# Reshaping a nanobody against acetate CoA-transferase YdiF

The target is acetate CoA-transferase YdiF from a Clostridiales bacterium, possibly just one domain of the protein. The site combines largely nonpolar strands with loops bearing aromatic and charged side chains.

Target sequence: MAQQFDFYDGGGIKTCFMGGYEVDRYGNVNAHVVNKRFAGIGGFANITTATPNVVFCMTFTAIGLAAERNDGGIKIAHEGKTPKFKPEIEAISFSAKHARLRGQRVLYVTERCVFELGEQGLELMEVYPGIDLNRDILERLDFMPGIRPGIE

Starting nanobody: QVQLVESGGRLVQTGGSLRLSCAASGDTSSIFLMGWFRQAPGKEREFVAAILWSGGSTYYADSVAGRFTISRDNAKNTVALQMNSLKPEDTAIYYCAALVINTDYGYKQYWGQGTQVTVSS

Folding the sequences together gives this model.
């Protein structure tokens, strides 16, 4: 399955939705599959640099993650073993610095929360109903993200 | 696998309203986002609206903002598109799409078969 966005192609597209494998504290994204080459990287780069709003969709953790939705919100039934949000990543497919220079708005949407690219890196801007900020997000990170006032 | 089935497309008059529905079935527990896209004859498929499943944030194309409203029913795994103040340029096949989280790293895209909306003068 391709990670890149491939169903948006019209003049005037304001928002693209892309997959990501890893994100670091600065907001940089690795879009490569750990064990596969990312096919069509040129297409990924063209779309993500040409769009004023970029939404990266990914899980917060990987390998064994199970989340359930119910009336009280979302629950992490089984936590994934592998973090996808890390202090620093090696392979950068999408540069946070260049996105800021281009004036792009960048969101990182997971099953439990939303980060936005801020001036200093990742800023937590939404925590979904049912998710505990400390237990399910902050204690799972090896870095401290920015936190928007009034997040709770 | 996820299956998407759209319904509600039909002929309506300019200025009219129409509600589209899309039901998701199969392995729906990891649906991340659902949305609507449309394609008019001889044109490229274009984004219409999307809703993030867990947080409920919505996104709209400029051409439909203020006229269309996307909503969801998590219990039924259904997304709806309320289309008001319809114009002839809204004539298209409307496709439902879903992004489903792949726990190994990434996501998969699923598309419905489409439902025709025709707006007459």
């Amino acid at each position: 399955m391709a990670q890149q966005f491939d169903f948006y192609d019209g003049g005037g597209i304001k928002t693209c939705f892309m997959g990501g494998y890893e994100v670091d504290r600065y907001g940089n994204v690795n879009a490569h599959v750990v064990n596969k080459r990312f096919a069509g990287i040129g297409g990924f780069a063209n779309i993500t640099t040409a769009t004023p709003n970029v939404v990266f969709c990914m899980t917060f953790t990987a390998i064994g993650l199970a989340a359930e939705r119910n009336d009280g919100g979302i629950k992490i039934a089984h936590e994934g073993k592998t973090p996808k949000f890390k202090p620093e990543i090696e392979a950068i497919s999408f540069s946070a610095k260049h996105a800021r220079l281009r004036g792009q708005r960048v969101l990182y949407v997971t099953e439990r929360c939303v980060f936005e690219l801020g001036e200093q890196g990742l800023e937590l801007m939404e925590v979904y109903p049912g998710i505990d900020l400390n237990r399910d997000i902050l204690e799972r990170l090896d870095f401290m993200p920015g936190i928007r006032p009034g997040i709770e | 696998q996820v299956q998407l089935v759209e319904s509600g497309g039909r002929l309506v008059q300019t200025g009219g309203s129409l509600r589209l529905s899309c039901a998701a079935s199969g392995d729906t527990s990891s649906i991340f986002l659902m949305g609507w896209f449309r394609q008019a004859p001889g044109k490229e498929r274009e984004f219409v609206a999307a809703i993030l499943w867990s947080g409920g944030s919505t996104y709209y194309a400029d051409s439909v903002a203020g006229r269309f409203t996307i909503s969801r029913d998590n219990a039924k795994n259904t997304v709806a598109l309320q289309m008001n103040s319809l114009k002839p340029e809204d004539t298209a096949i409307y496709y439902c799409a879903a992004l489903v989280i792949n726990t190994d790293y990434g996501y998969k895209q699923y598309w419905g078969q489409g439902t025709q909306v025709t707006v007459s003068s």

All structures and binding effects described here come from computer prediction, not from experiments. Residues are numbered sequentially along each chain, without an antibody numbering scheme. Every change is made in the nanobody, and each mutant is compared with the baseline, the best design up to that point.

## 1. L33→R + L52→N + S54→R

In CDR1, L33 touches target F17, while in CDR2, L52 meets target V109 and S54 meets target Y128. How do polar and charged replacements fare?

The mutant is predicted to bind far worse and cannot be placed reliably. Stripping leucines from nonpolar partners is a plausible cause, though no change is tested alone.

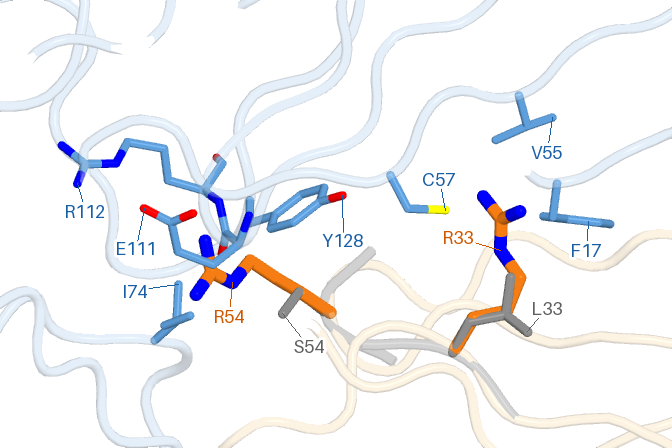
S54→R and L33→R are laid onto the earlier pose near target F17, E111 and Y128, with old side chains gray, new ones orange and target residues blue. Dashes in these pictures mark polar contacts in a single prediction; the text goes by what most predictions agree on, which may be fewer bonds.

## 2. F32→V + G55→H + K108→E

F32 in CDR1 rests on target C57, M58, V109 and T110. G55 in CDR2 grazes target E126 and Y128, and K108 in CDR3 has no lasting partner. What follows from changing them together?

The combination is expected to reduce affinity, and its pose is uncertain. Valine may be too small to cover the phenylalanine's patch, but the other changes could contribute.

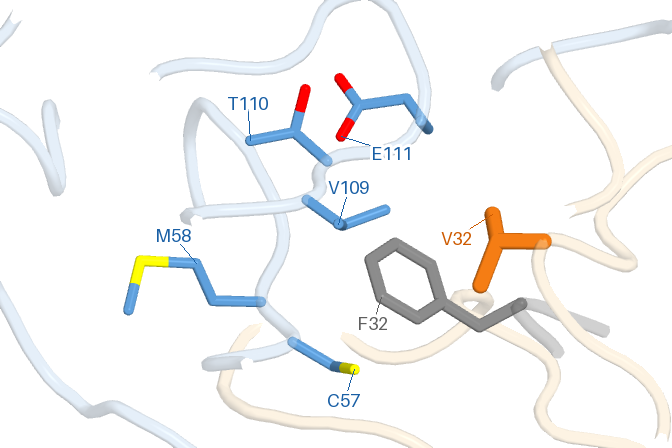
F32→V is shown with target C57, M58, V109 and T110.

## 3. L52→I + T103→P

L52 contacts target V109, and T103 in CDR3 shares a backbone hydrogen bond with target I63. What do a leucine isomer and a proline do here?

The pair is predicted to boost binding greatly and becomes the baseline. I52 keeps its partner. P103 gives up the hydrogen bond and settles against target T59 and L65, while nanobody Y107 gains hydrogen bonds to the target backbone at G20 and C57. Proline may stiffen CDR3 in a useful shape, although isoleucine could share the credit.

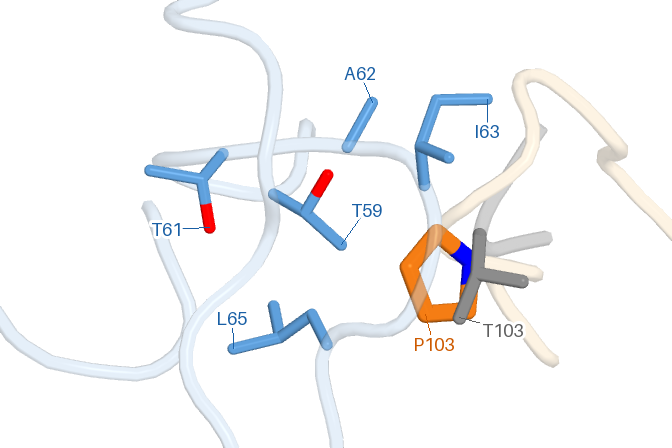
T103→P is shown with target T59, I63 and L65.

## 4. L33→V

L33 lies against target F17. What happens when it is shortened?

Valine is predicted to diminish binding. It still reaches target F17, but the nanobody shifts, perhaps to accommodate the shorter side chain.

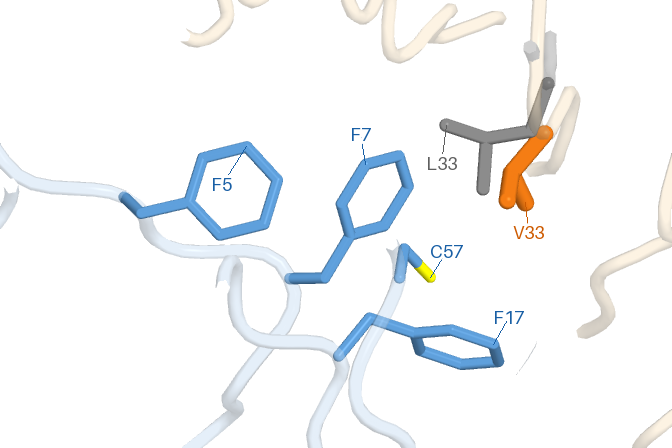
L33→V is shown with target F7, F17 and C57.

## 5. F32→E

F32 now covers target C57, V109 and T110. How does an acid compare?

The change is predicted to destabilize the complex severely. The pose moves, and E32 forms a salt bridge with target R69 and touches target E111. The new ion pair apparently cannot repay the loss of an aromatic ring on a largely nonpolar patch.

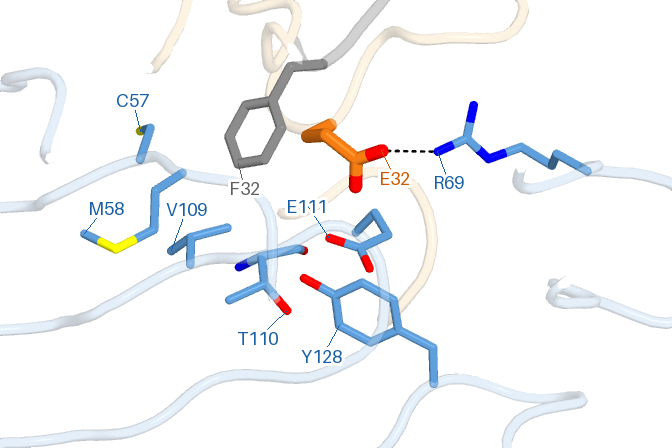
F32→E is shown with target C57, R69, V109 and E111.

## 6. S54→D + G55→D

S54 touches target I74, E111 and Y128 and hydrogen-bonds to that glutamate's backbone. G55 skims target E126 and Y128. What is the effect of two aspartates?

Affinity is expected to fall sharply, and no dependable pose emerges. Repulsion from target E111 and E126 is a reasonable guess, as is the loss of glycine's flexibility.

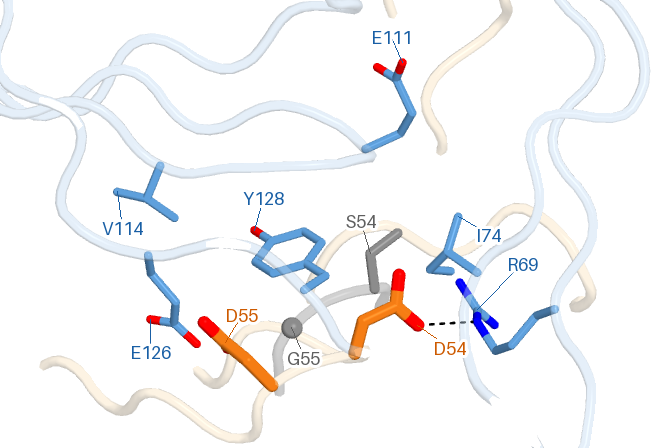
S54→D and G55→D are shown with target E111, E126 and Y128.

## 7. F32→Y + G55→D + Y105→F

F32 sits on target C57, V109 and T110, G55 near target E126 and Y128, and Y105 in CDR3 against target Y21, A62 and K84. How do two aromatic swaps and an acid combine?

This mutant is predicted to bind much worse, with its position unresolved. G55→D, shared with the previous mutant, is a suspect, but neither aromatic swap is cleared.

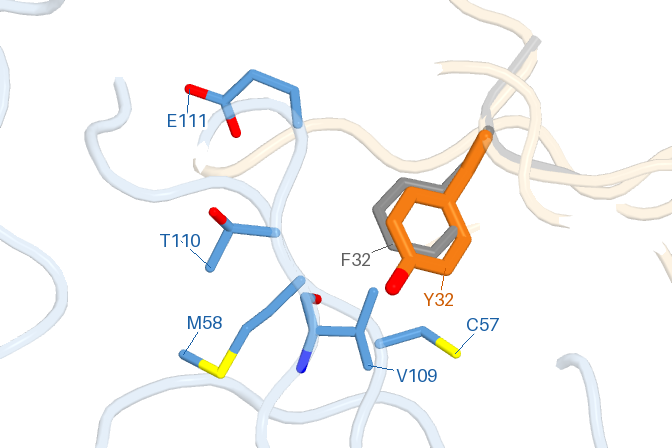
F32→Y is laid onto the earlier pose beside target C57, V109 and T110.

## 8. D104→P

D104 in CDR3 touches target I63 and hydrogen-bonds to its backbone. What does a second consecutive proline do?

It is predicted to diminish binding greatly. P104 still touches target I63 and makes a backbone hydrogen bond with it, so local contacts explain little. Farther away, nanobody F32 leaves target C57 and nanobody S54 leaves target E111, suggesting that the constrained loop disturbs the wider fit.

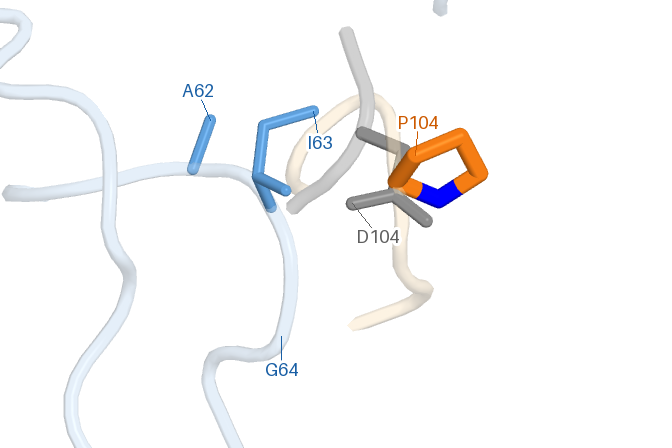
D104→P is shown with target A62, I63 and G64.

## 9. G55→Y

G55 only brushes target E126 and Y128. What comes of adding an aromatic ring?

The prediction is reduced affinity. Y55 reaches target E126, Y128 and P129, but the nanobody moves, and its F37 and L99 lose target F7 and F5, respectively. The local gain seems to cost contacts elsewhere.

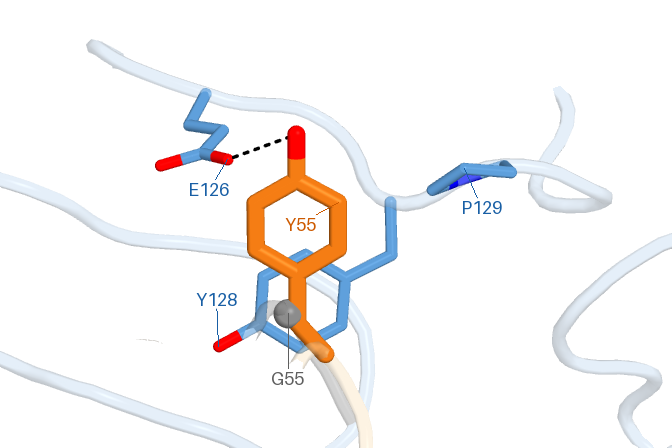
G55→Y is shown with target E126, Y128 and P129.

## 10. L99→F + D104→Y + Y107→W

In CDR3, L99 touches target F5 and C57, and D104 hydrogen-bonds to target I63. Y107 meets target G19 and V34 and hydrogen-bonds to the target backbone at G20 and C57. How does a bulkier loop fare?

These changes are predicted to destabilize the complex. In a shifted pose, F99 moves to target F17 and Y104 has no stable partner. W107 contacts target M18, G19 and C57, keeping only the hydrogen bond to the last. Lost hydrogen bonds may outweigh the added surface.

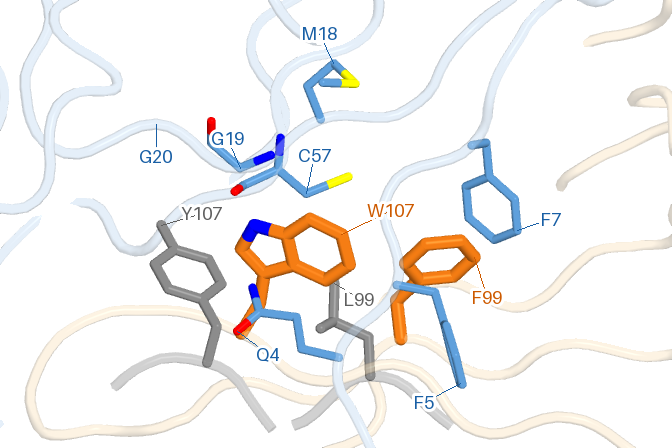
Y107→W and L99→F are shown with target F5, M18, G19 and C57.

## 11. G55→M

G55 remains at the fringe of target E126 and Y128. How does a flexible, nonpolar side chain compare?

Methionine is expected to reduce affinity markedly. It touches target V114 and Y128, but the pose shifts, breaking the hydrogen bonds from nanobody S54 to target E111 and from nanobody D104 to target I63. Every mutant replacing this glycine has fared worse, so the turn may need its small size or backbone freedom.

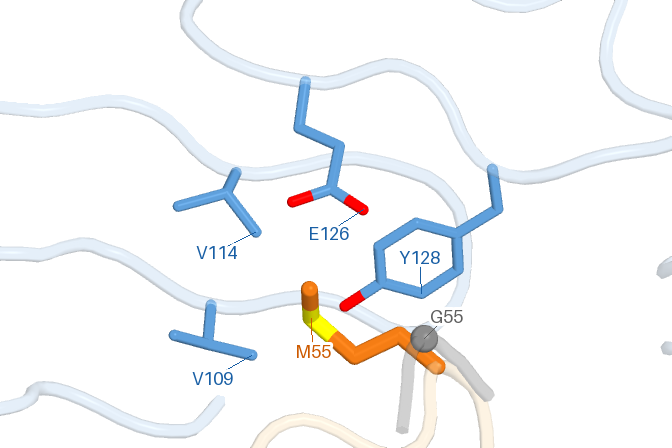
G55→M is shown with target V114, E126 and Y128.

## 12. F32→M + L33→I + S57→D

F32 contacts target C57, V109 and T110, L33 contacts target F17, and S57 in CDR2 lies just within reach of target E126. What results from this trio?

Much worse binding is predicted. I33 adds target C57, but M32 touches only target T110 and E111, and D57 brings a negative charge close to target E126. Poorer coverage of the nonpolar patch and repulsion may both contribute.

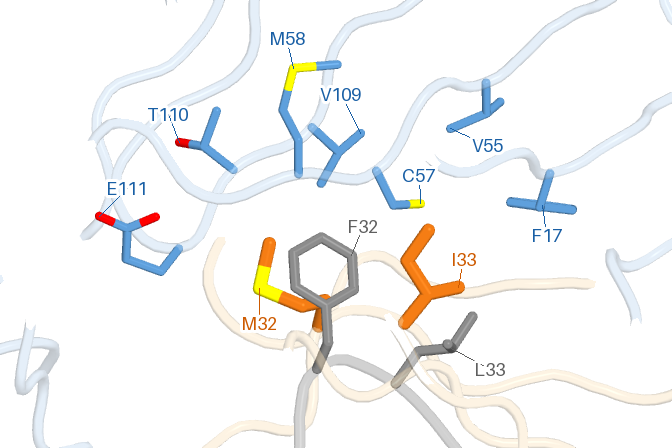
F32→M and L33→I are shown with target F17, C57, T110 and E111.

## 13. S57→W

S57 makes only a glancing contact with target E126. What does tryptophan do in its place?

It is predicted to stabilize the complex, and this mutant becomes the baseline. W57 lies against target V109, V114 and Y128. Its broad ring probably buries nonpolar surface that serine cannot reach, outweighing some contacts lost by nanobody F32 and S54.

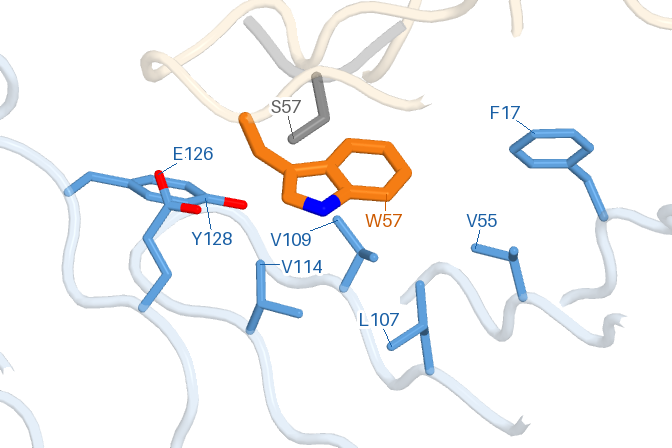
S57→W is shown with target V109, V114 and Y128.

## 14. Y59→F + A98→F + Y107→R

Y59, at the end of CDR2, touches target T15, V55 and L107 and hydrogen-bonds to target N53. In CDR3, A98 has no regular partner, while Y107 meets target G19 and V34 and bonds to the target backbone at G20 and C57. How does this set perform?

It is expected to enhance affinity, and all three changes are carried forward. The pose shifts: F59 trades the hydrogen bond for contact with target F17, F98 grazes target F7, and R107 forms a salt bridge with target D6. Better nonpolar contact and charge pairing are plausible reasons, but their shares cannot be separated.

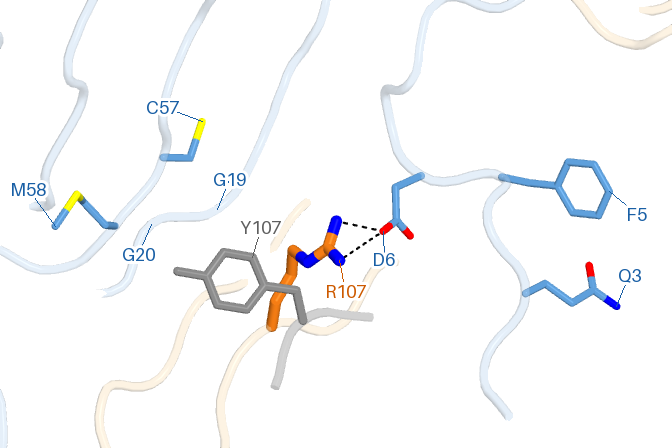
Y107→R is shown with target D6, G19, G20 and C57.

## 15. S29→T

S29 in CDR1 hydrogen-bonds through its backbone to target R69. Does an extra methyl group matter?

Predicted binding is essentially unchanged, so the baseline stays. T29 keeps the bond, as one might expect when the main chain supplies it.

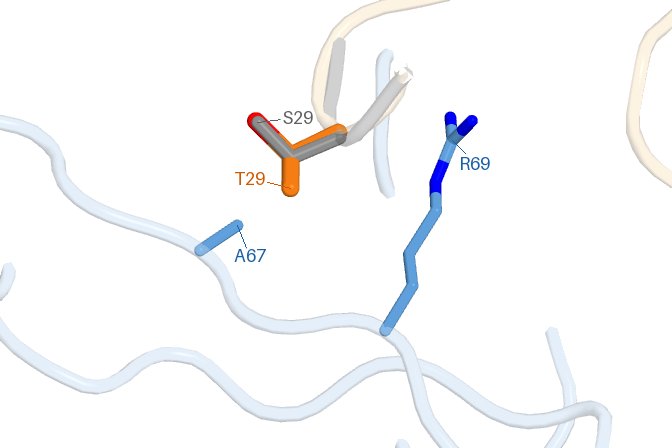
S29→T is shown with target A67 and R69.

## 16. S54→G

S54 now hydrogen-bonds to target E126 and touches target Y128. What happens without its side chain?

The mutant is predicted to bind about as well, and serine is retained. G54 loses the bond and only skims target Y128, while nanobody T28 and A75 gain contacts with target R69 and D71, respectively. Either the serine contributes little or these gains compensate.

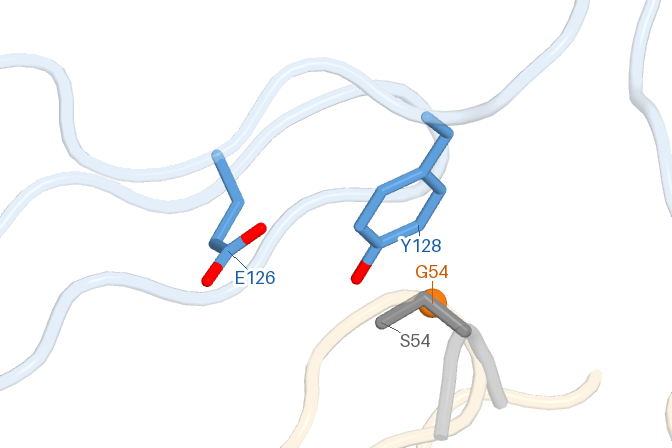
S54→G is shown with target E126 and Y128.

## 17. R107→H

R107 forms a salt bridge with target D6. How does histidine compare?

Expected affinity stays about level, and the baseline keeps arginine. H107 instead touches and hydrogen-bonds to target Y8, suggesting that the salt bridge is replaceable.

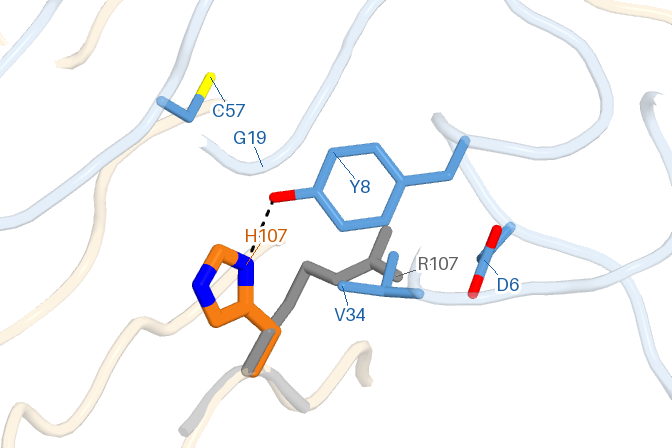
R107→H is shown with target D6 and Y8.

## 18. W57→S + F59→Y + P103→T

W57 now contacts target R105, L107, V114 and M125 and hydrogen-bonds to target E126. F59 covers target T15, F17, V55 and L107, and P103 meets target T59, A62 and L65. What does restoring the starting residues do?

The reversal is predicted to destabilize the complex greatly. In a shifted pose, S57 keeps only the hydrogen bond and Y59 only target L107. T103 touches target L65 and regains its backbone bond to target I63. The lost nonpolar contact probably matters, though no single position can be blamed.

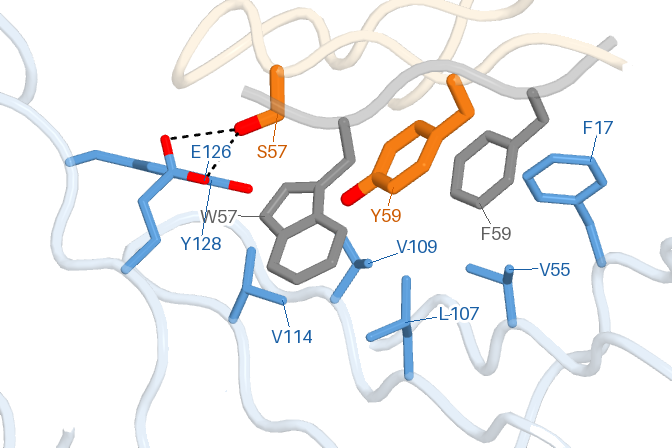
F59→Y and W57→S are shown with target F17, L107, V114 and E126.

## The resulting design

The best design is mutant 14, carrying L52→I + S57→W + Y59→F + A98→F + T103→P + Y107→R. It is predicted to bind far better than the starting nanobody, with a confidently modelled interface.

Final nanobody: QVQLVESGGRLVQTGGSLRLSCAASGDTSSIFLMGWFRQAPGKEREFVAAIIWSGGWTFYADSVAGRFTISRDNAKNTVALQMNSLKPEDTAIYYCAFLVINPDYGRKQYWGQGTQVTVSS

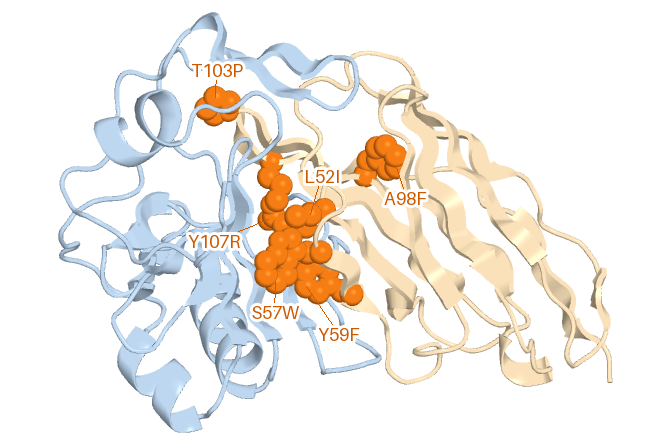
The final complex shows the target in pale blue, the nanobody in pale orange and the side chains that differ from the start as orange spheres.

## What this target wants

The predictions favor broad nonpolar coverage. Nanobody F32 spans the patch around target C57 and V109, L33 meets target F7 and F17, and framework F37 and F47 also lie against target F7. Tryptophan at nanobody position 57 suits the surface around target V114. Nanobody I52, F59 and P103 supply further nonpolar contact, though their support comes only from combined changes.

Polar contacts appear more adaptable. Nanobody position 29 accepts serine or threonine, 54 serine or glycine, and 107 arginine or histidine. The final model also pairs nanobody D62 with target K14, a salt bridge no mutant tests.

On the nanobody, the predictions argue against replacing F32 or G55, shortening L33, putting proline at 104, and probably placing acids near target E111 and E126. They favor added bulk where it covers nonpolar target surface while leaving the main contacts intact.